The target is DdrOP3, a bacterial HTH-type transcriptional regulator; proteins with this fold typically use it to grip DNA. The binder is a nanobody, which meets it through three loops, CDR1 to CDR3. The site poses a mixed chemical problem: positively charged side chains sit among greasy and aromatic ones on a helical surface. A binder has to answer the charge and bury the grease at once. Every structure and every ranking here comes from computation, and nothing has been measured at the bench.

Target sequence: MNVNIQLGMRIKYLRIQNAWSQEDLAFEAEINKNYLSDLERGTRNPTLKIIEKIASAFKISISELCKGISTFSD

Starting nanobody, numbered straight along the chain: QVQLQESGGGLVQAGGSLRLSCAASGSISDDYLMTWYRQAPGKQREWVATMDSDGRTAYASSVEGRFTLSRDNAKNTVYLQMNSLKPEDTAVYYCNLLEDSSQYWGQGTQVTVSS

Structure prediction before any mutation:
Amino acid sequence: MNVNIQLGMRIKYLRIQNAWSQEDLAFEAEINKNYLSDLERGTRNPTLKIIEKIASAFKISISELCKGISTFSD
Amino acid sequence: QVQLQESGGGLVQAGGSLRLSCAASGSISDDYLMTWYRQAPGKQREWVATMDSDGRTAYASSVEGRFTLSRDNAKNTVYLQMNSLKPEDTAVYYCNLLEDSSQYWGQGTQVTVSS
């Protein structure tokens, strides 16, 4: 499974666990809502800085945000 | 106040197929994750597959290519089509709904794959 798809599903999981809309997370992370929508779909290749902004919005580390994302992607 | 009901489990020979259903009663938001987990005796519960509210799917590597999620929005039901079943797929399968910070669990359905 593609690493960007894995990240997108992880972001959506955490967002819904926080009872946030995409607009809520986009506001908190200071990123564009449409860009976030594409991220959750796995159609963007985000920079480490974007990943950091999202992790900060959830008040977790980058390591925790990327939890469960495989390094053995096919 | 969502209740989930799994169905479709049973006994099947290796190489066979089953289709599991997870029917949700009550109102579901437009922003959710519906996940199948499974648990074999003496083992930890493991993730199998997830479908989001937009219909996107993700699968564990152990089932990818063999299991397929689908849904019927009119019935609030997600299906797990399980093909090319192996004895290692034997487990109780649980569906889980995550919405609005709440998780709802079904009671599980047994799948047994004989060799």

In the starting model, the binder's acids handle the charge. Asp31 in CDR1 pairs with target Lys12 and Arg15, while Asp52 and Asp54 in CDR2 pair with Lys12, and Ser53 hydrogen-bonds to the same lysine. Leu33 (CDR1) and Leu98 (CDR3) cover the greasy patch around target Tyr13 and Ile16. Thr50 and Ala58 (CDR2) rest on Met9. Below, "the incumbent" is the best design so far.

### Variant 1: arginine 56 to tyrosine

Binder Arg56, in CDR2, lies against target Arg41, so two positive charges sit close together. The swap brings in a neutral aromatic side chain. The interaction made by this variant is predicted to keep the strength of the incumbent, which stays in place. Tyr56 still lies on Arg41 and adds a hydrogen bond to it. Removing the like charge probably helps little, or is offset by something the contacts don't show.

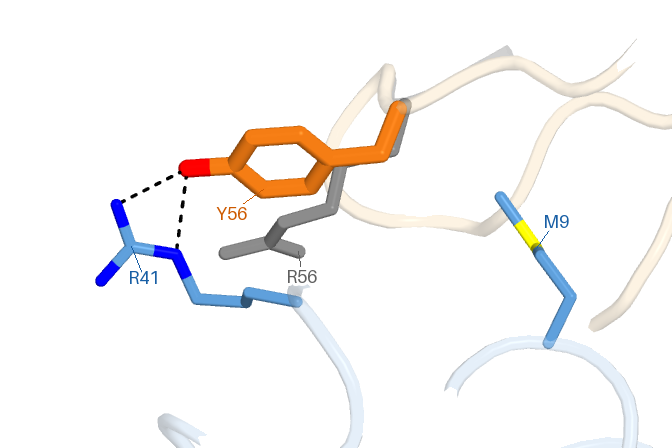
Arginine 56 to tyrosine, with the old side chain in gray, the new one in orange, and target residues Met9 and Arg41 in blue. Each close-up shows one of several predicted models, with close polar atoms joined by dashes; only those that persist from model to model count as bonds in the text.

### Variant 2: arginine 56 to glycine

The same CDR2 position now loses its side chain altogether, and with it the packing on target Arg41. As a result of the swap, predicted affinity holds at about the same level, and the incumbent stays. Gly56 only grazes Met9, though binder Ser101 now touches Ala19. The likely reading is that Arg56 contributes little where it is.

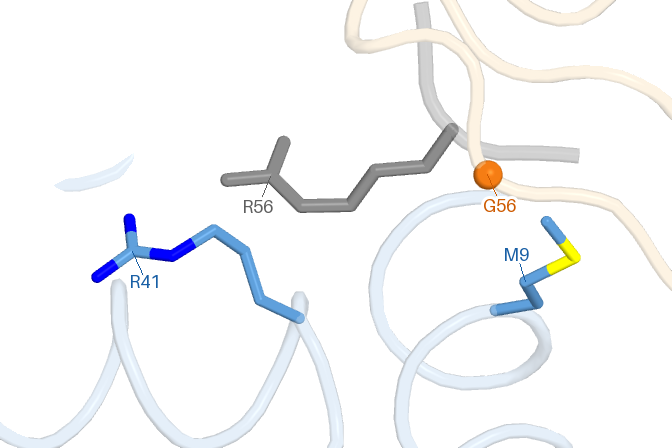
Arginine 56 to glycine, near target residues Met9 and Arg41.

### Variant 3: leucine 33 to lysine

Leu33, in CDR1, packs against target Lys12 and Tyr13. The swap puts a positive charge on the end of a longer chain. The binder bearing it is predicted to stick to the target far worse than the incumbent, which is retained. The model finds no placement it trusts, so there are no new contacts to read. A plausible cause is that lysine brings charge to a greasy contact beside the target's own Lys12.

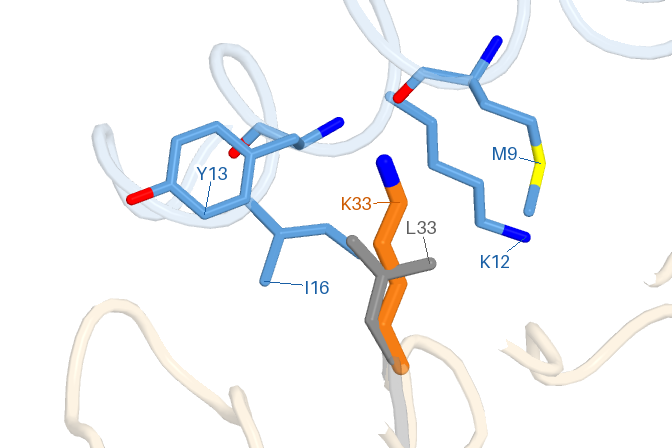
Leucine 33 to lysine, laid onto the incumbent's pose, with target residues Met9, Lys12, Tyr13 and Ile16.

### Variant 4: glutamine 103 to histidine

Gln103, late in CDR3, makes only glancing contact with target Tyr13 and Gln17. Given histidine here, the binder will likely bind the target better, and this variant becomes the incumbent. His103 packs on Tyr13 and hydrogen-bonds to Gln17. Its ring probably suits the aromatic tyrosine, while its polar atoms can satisfy the glutamine.

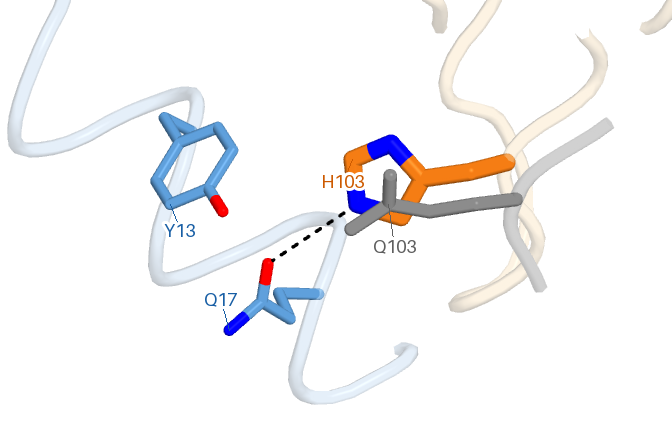
Glutamine 103 to histidine, beside target residues Tyr13 and Gln17.

### Variant 5: histidine 103 to valine

The new His103 is itself replaced, by a small greasy side chain. At stake are the packing on target Tyr13 and the hydrogen bond to Gln17. Relative to the incumbent, the swap probably binds far worse, and histidine stays. No reliable pose emerges. Valine can pack but cannot hydrogen-bond through its side chain, which may leave Gln17 unsatisfied.

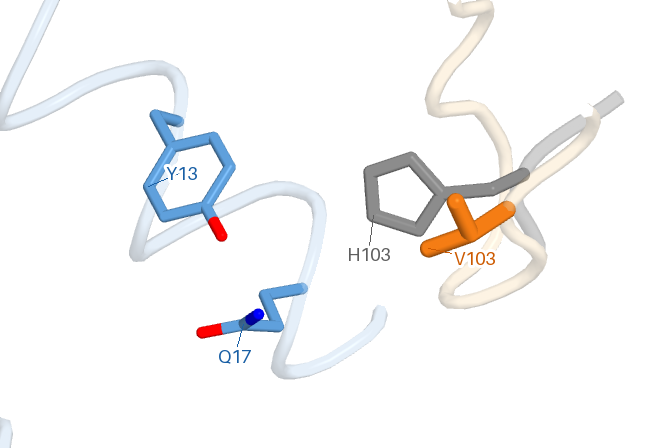
Histidine 103 to valine, beside target residues Tyr13 and Gln17.

### Variant 6: four swaps across CDR2 and CDR3

Four swaps arrive together: aspartate 52 to glutamate, aspartate 54 to glutamate, alanine 58 to arginine, and leucine 98 to tyrosine. In the incumbent, Asp52 and Asp54 both pair with target Lys12, Asp52 and Ala58 touch Met9, and Leu98 covers Tyr13 and Ile16. Next to the incumbent, this variant is predicted to bind the target far worse, and none of the four is kept.

The nanobody settles in a different pose. Glu52 barely reaches Ile5, Glu54 has no steady partner, Arg58 packs on Ile5, and Tyr98 moves to Gln6 and Met9. Both salt bridges to Lys12 are gone, a likely part of the loss, but the bundle can't say which swap causes it.

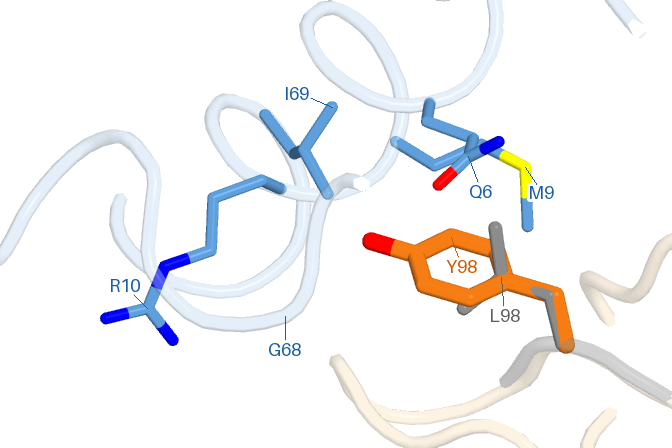
Leucine 98 to tyrosine, with the old binder laid onto the new pose, near target residues Gln6, Met9, Arg10, Gly68 and Ile69.

### Variant 7: leucine 33 to arginine

Leu33 is swapped again, this time for arginine, giving up the same packing on target Lys12 and Tyr13. The interaction made by this variant is predicted to lose a great deal of strength against the incumbent, which stands. Again the model commits to no pose. As with lysine, a positive charge probably sits badly next to Lys12 and Arg15.

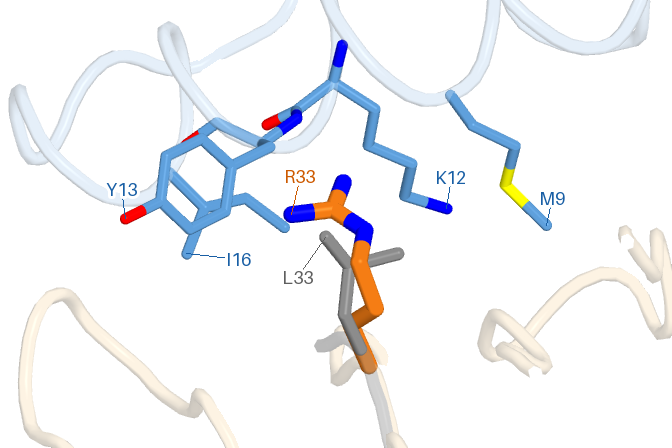
Leucine 33 to arginine, laid onto the incumbent's pose, with target residues Met9, Lys12, Tyr13 and Ile16.

### Variant 8: tyrosine 32 to arginine

Tyr32, next door in CDR1, only brushes target Lys12 and Ile16. As a result of this swap, predicted affinity decreases, and tyrosine stays. Arg32 brushes the same two residues. Nearby, Leu33 gains packing on Ile16, but binder Asp54 loses its salt bridge with Lys12. Extra positive charge beside Lys12 may be what disturbs that pairing.

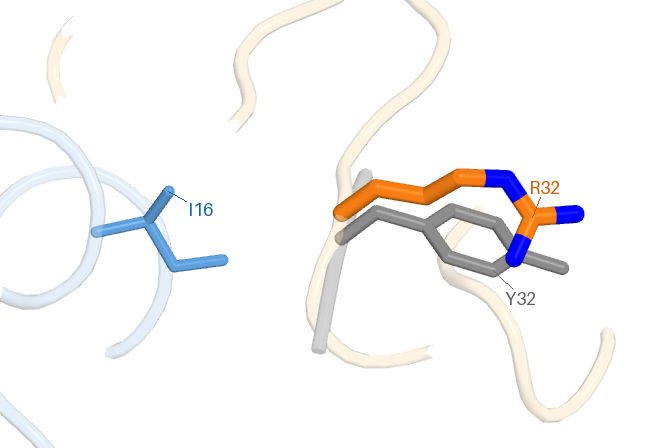
Tyrosine 32 to arginine, near target residue Ile16.

### Variant 9: serine 101 to glycine

Ser101, in CDR3, shares a backbone-to-backbone hydrogen bond with target Ile16, and its side chain packs on Gln17. The binder bearing glycine is predicted to stick to the target better than the incumbent, and replaces it. The backbone bond survives while the packing on Gln17 disappears. The contacts therefore don't explain the gain; glycine's freer backbone might suit the loop, but that is a guess.

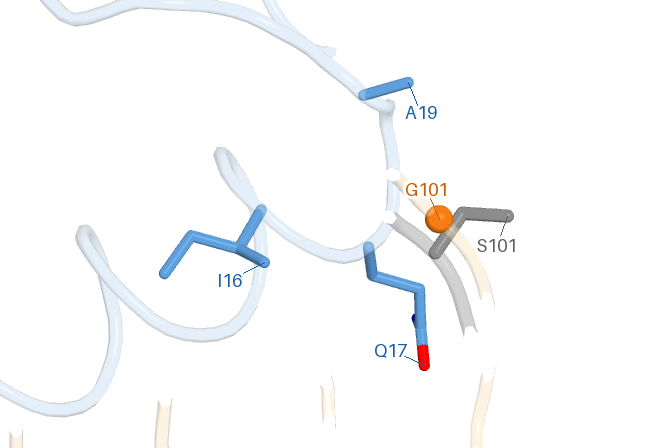
Serine 101 to glycine, near target residues Ile16, Gln17 and Ala19.

### Variant 10: four swaps across all three loops

This variant combines tyrosine 32 to proline, aspartate 54 to tyrosine, aspartate 100 to serine, and glycine 101 to glutamate. Asp54 pairs with target Lys12, Gly101 holds the backbone bond to Ile16, and Tyr32 and Asp100 make only slight contact. Given these four swaps, the binder will likely bind the target far worse, so all are dropped. No dependable pose comes out. Losing the acid that faces Lys12 may contribute, but the swaps can't be separated.

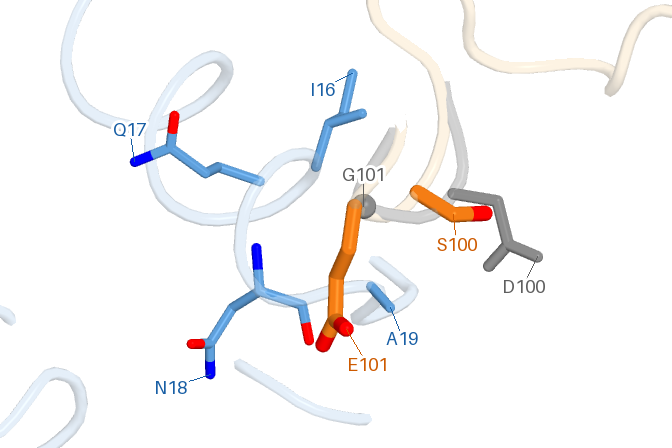
Glycine 101 to glutamate and aspartate 100 to serine, laid onto the incumbent's pose, with target residues Ile16, Gln17, Asn18 and Ala19.

### Variant 11: leucine 33 to tryptophan

Leu33 now gives way to a large aromatic side chain, at the same contact with target Lys12 and Tyr13. Relative to the incumbent, the swap probably binds far worse, and leucine remains. The model again offers no trustworthy pose. Tryptophan carries no charge, so charge can't be the cause here; its bulk is the likelier problem.

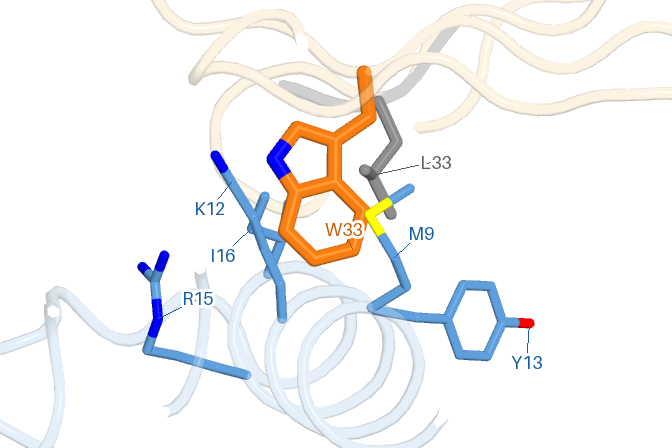
Leucine 33 to tryptophan, laid onto the incumbent's pose, with target residues Met9, Lys12, Tyr13, Arg15 and Ile16.

### Variant 12: arginine 56 to aspartate

In the incumbent, the side chain of Arg56 packs on target Arg41 and hydrogen-bonds to its backbone. The swap reverses the charge. Next to the incumbent, this variant is predicted to bind the target far worse, and arginine holds its place. An acid facing Arg41 looks sensible on paper, yet no confident placement results, and the contacts don't say why.

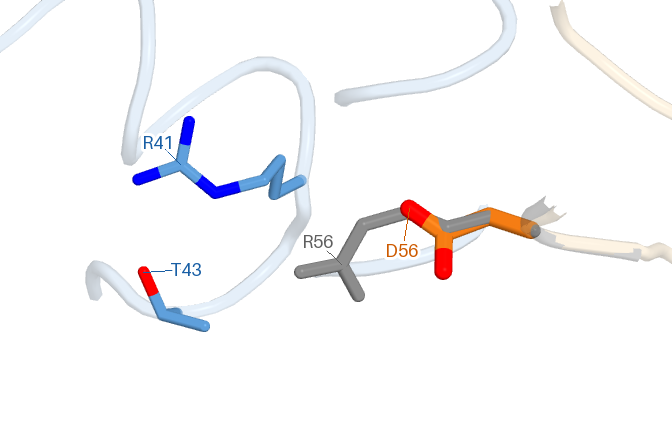
Arginine 56 to aspartate, laid onto the incumbent's pose, with target residues Arg41 and Thr43.

### Variant 13: arginine 56 to isoleucine

The same arginine, with the same contacts to target Arg41, is swapped for a greasy, branched side chain. The interaction made by this variant is predicted to gain strength over the incumbent, and isoleucine is carried forward. Ile56 packs on both Met9 and Arg41, and binder Asp54 now touches Arg41 too. Greasy contact with Met9, which neither arginine nor tyrosine makes here, is the probable benefit.

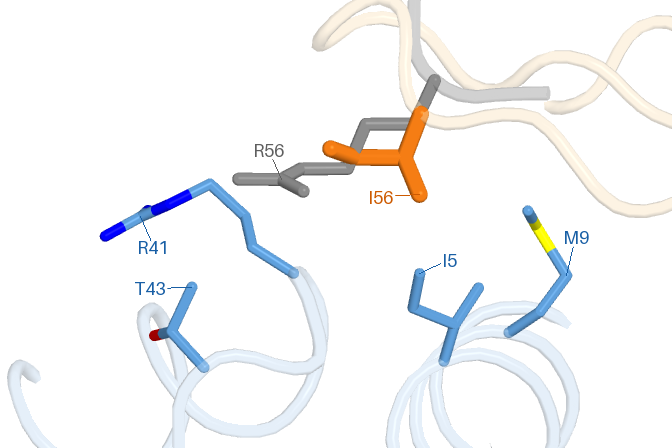
Arginine 56 to isoleucine, near target residues Ile5, Met9, Arg41 and Thr43.

### Variant 14: aspartate 54 to glutamate

Asp54 pairs with target Lys12 and packs on Arg41. The swap keeps the charge and lengthens the chain. As a result, predicted affinity holds at about the same level, and the incumbent stays. Glu54 pairs with Arg41 instead, while binder Asp31 picks up a salt bridge with Lys12. One ionic contact seems to be traded for another.

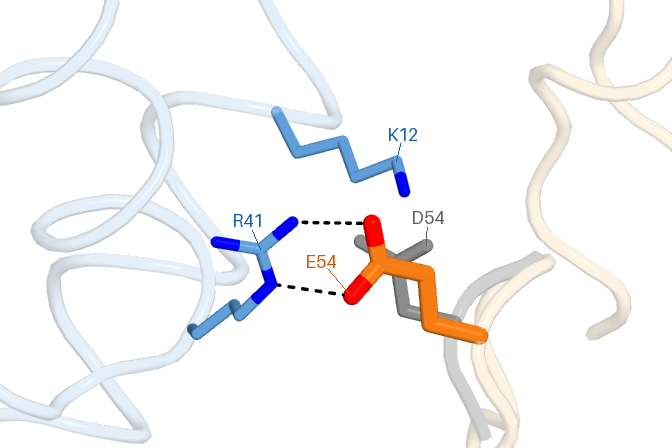
Aspartate 54 to glutamate, between target residues Lys12 and Arg41.

### Variant 15: alanine 58 to leucine

Ala58, at the far end of CDR2, packs on target Met1 and Met9. The binder bearing leucine is predicted to stick to the target about as well as the incumbent, which is kept. Leu58 spreads over Met1, Ile5, Gln6 and Met9, but Ile56 loses its packing on Arg41. The added greasy contact may be offset by that loss.

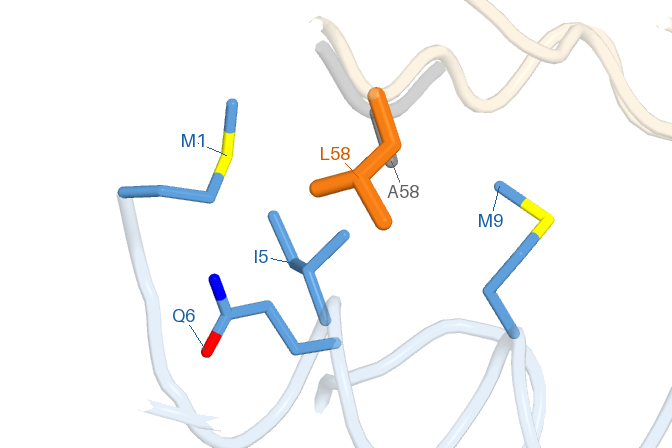
Alanine 58 to leucine, near target residues Met1, Ile5, Gln6 and Met9.

### Variant 16: four swaps, three in CDR2 and one in CDR3

The swaps are serine 53 to aspartate, aspartate 54 to glutamate, alanine 58 to leucine, and glutamate 99 to glutamine. Ser53 hydrogen-bonds to target Lys12, Asp54 pairs with Lys12 and packs on Arg41, Ala58 rests on Met1 and Met9, and Glu99 barely touches Ile16. Given all four, the binder will likely bind the target better, and the set is adopted.

Asp53 now pairs with Lys12, Glu54 pairs with Arg41, Leu58 packs on Gln6 and Met9, and Gln99 still only grazes Ile16. Having an acid for each positive side chain is an attractive explanation. The swaps at 54 and 58 each make no difference alone, but those at 53 and 99 are never tested singly, so the credit stays shared.

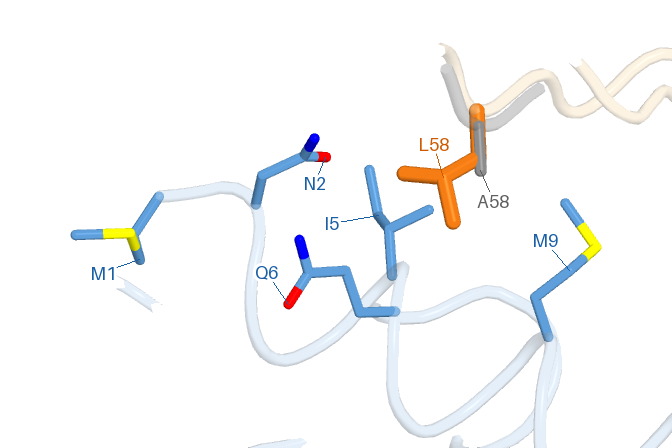
Alanine 58 to leucine within the four-swap variant, near target residues Met1, Asn2, Ile5, Gln6 and Met9.

### The final design

This last variant is the overall best, predicted to bind far better than the starting nanobody, with a confidently modelled interface.

Final nanobody: QVQLQESGGGLVQAGGSLRLSCAASGSISDDYLMTWYRQAPGKQREWVATMDDEGITLYASSVEGRFTLSRDNAKNTVYLQMNSLKPEDTAVYYCNLLQDGSHYWGQGTQVTVSS

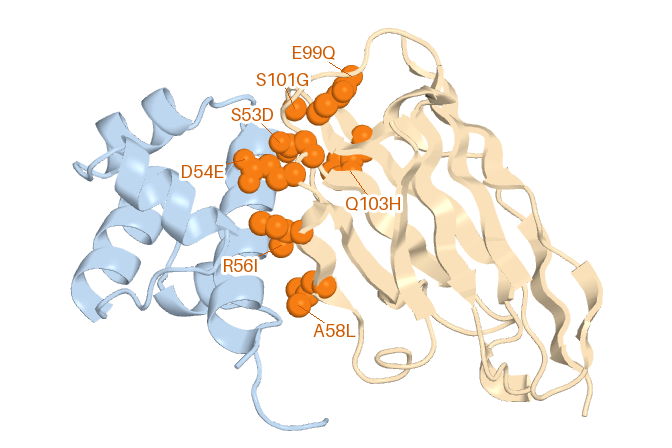
The whole final complex, target in pale blue and binder in pale orange, with the side chains that differ from the start shown as orange spheres.

### What this target wants from a binder

The predictions favor acids in CDR1 and CDR2 facing the target's positive side chains. In the final model Asp31 pairs with Arg15, Asp52 and Asp53 with Lys12, and Glu54 with Arg41. At 54, aspartate and glutamate rank alike when tested alone. More acid is not always better, since aspartate at 56 is strongly disfavored.

Position 33 calls for leucine over Lys12 and Tyr13: lysine, arginine and tryptophan all fare far worse. Position 56 favors greasy isoleucine across Met9 and Arg41, while tyrosine and glycine merely match the original arginine. Leucine at 58 is tolerated and belongs to the best design, though alone it adds nothing.

In CDR3, histidine at 103 suits Tyr13 and Gln17, and valine there is a poor choice. Glycine at 101 is favored and keeps the backbone bond to Ile16. Leu98 covers Tyr13, Ile16 and Gln17 and is worth keeping, although its only replacement came within a failed bundle.

Avoid new positive charge at 32 or 33, close to Lys12. Treat arginine at 58, proline at 32 and glutamate at 101 with caution too, remembering that each was seen only alongside other swaps.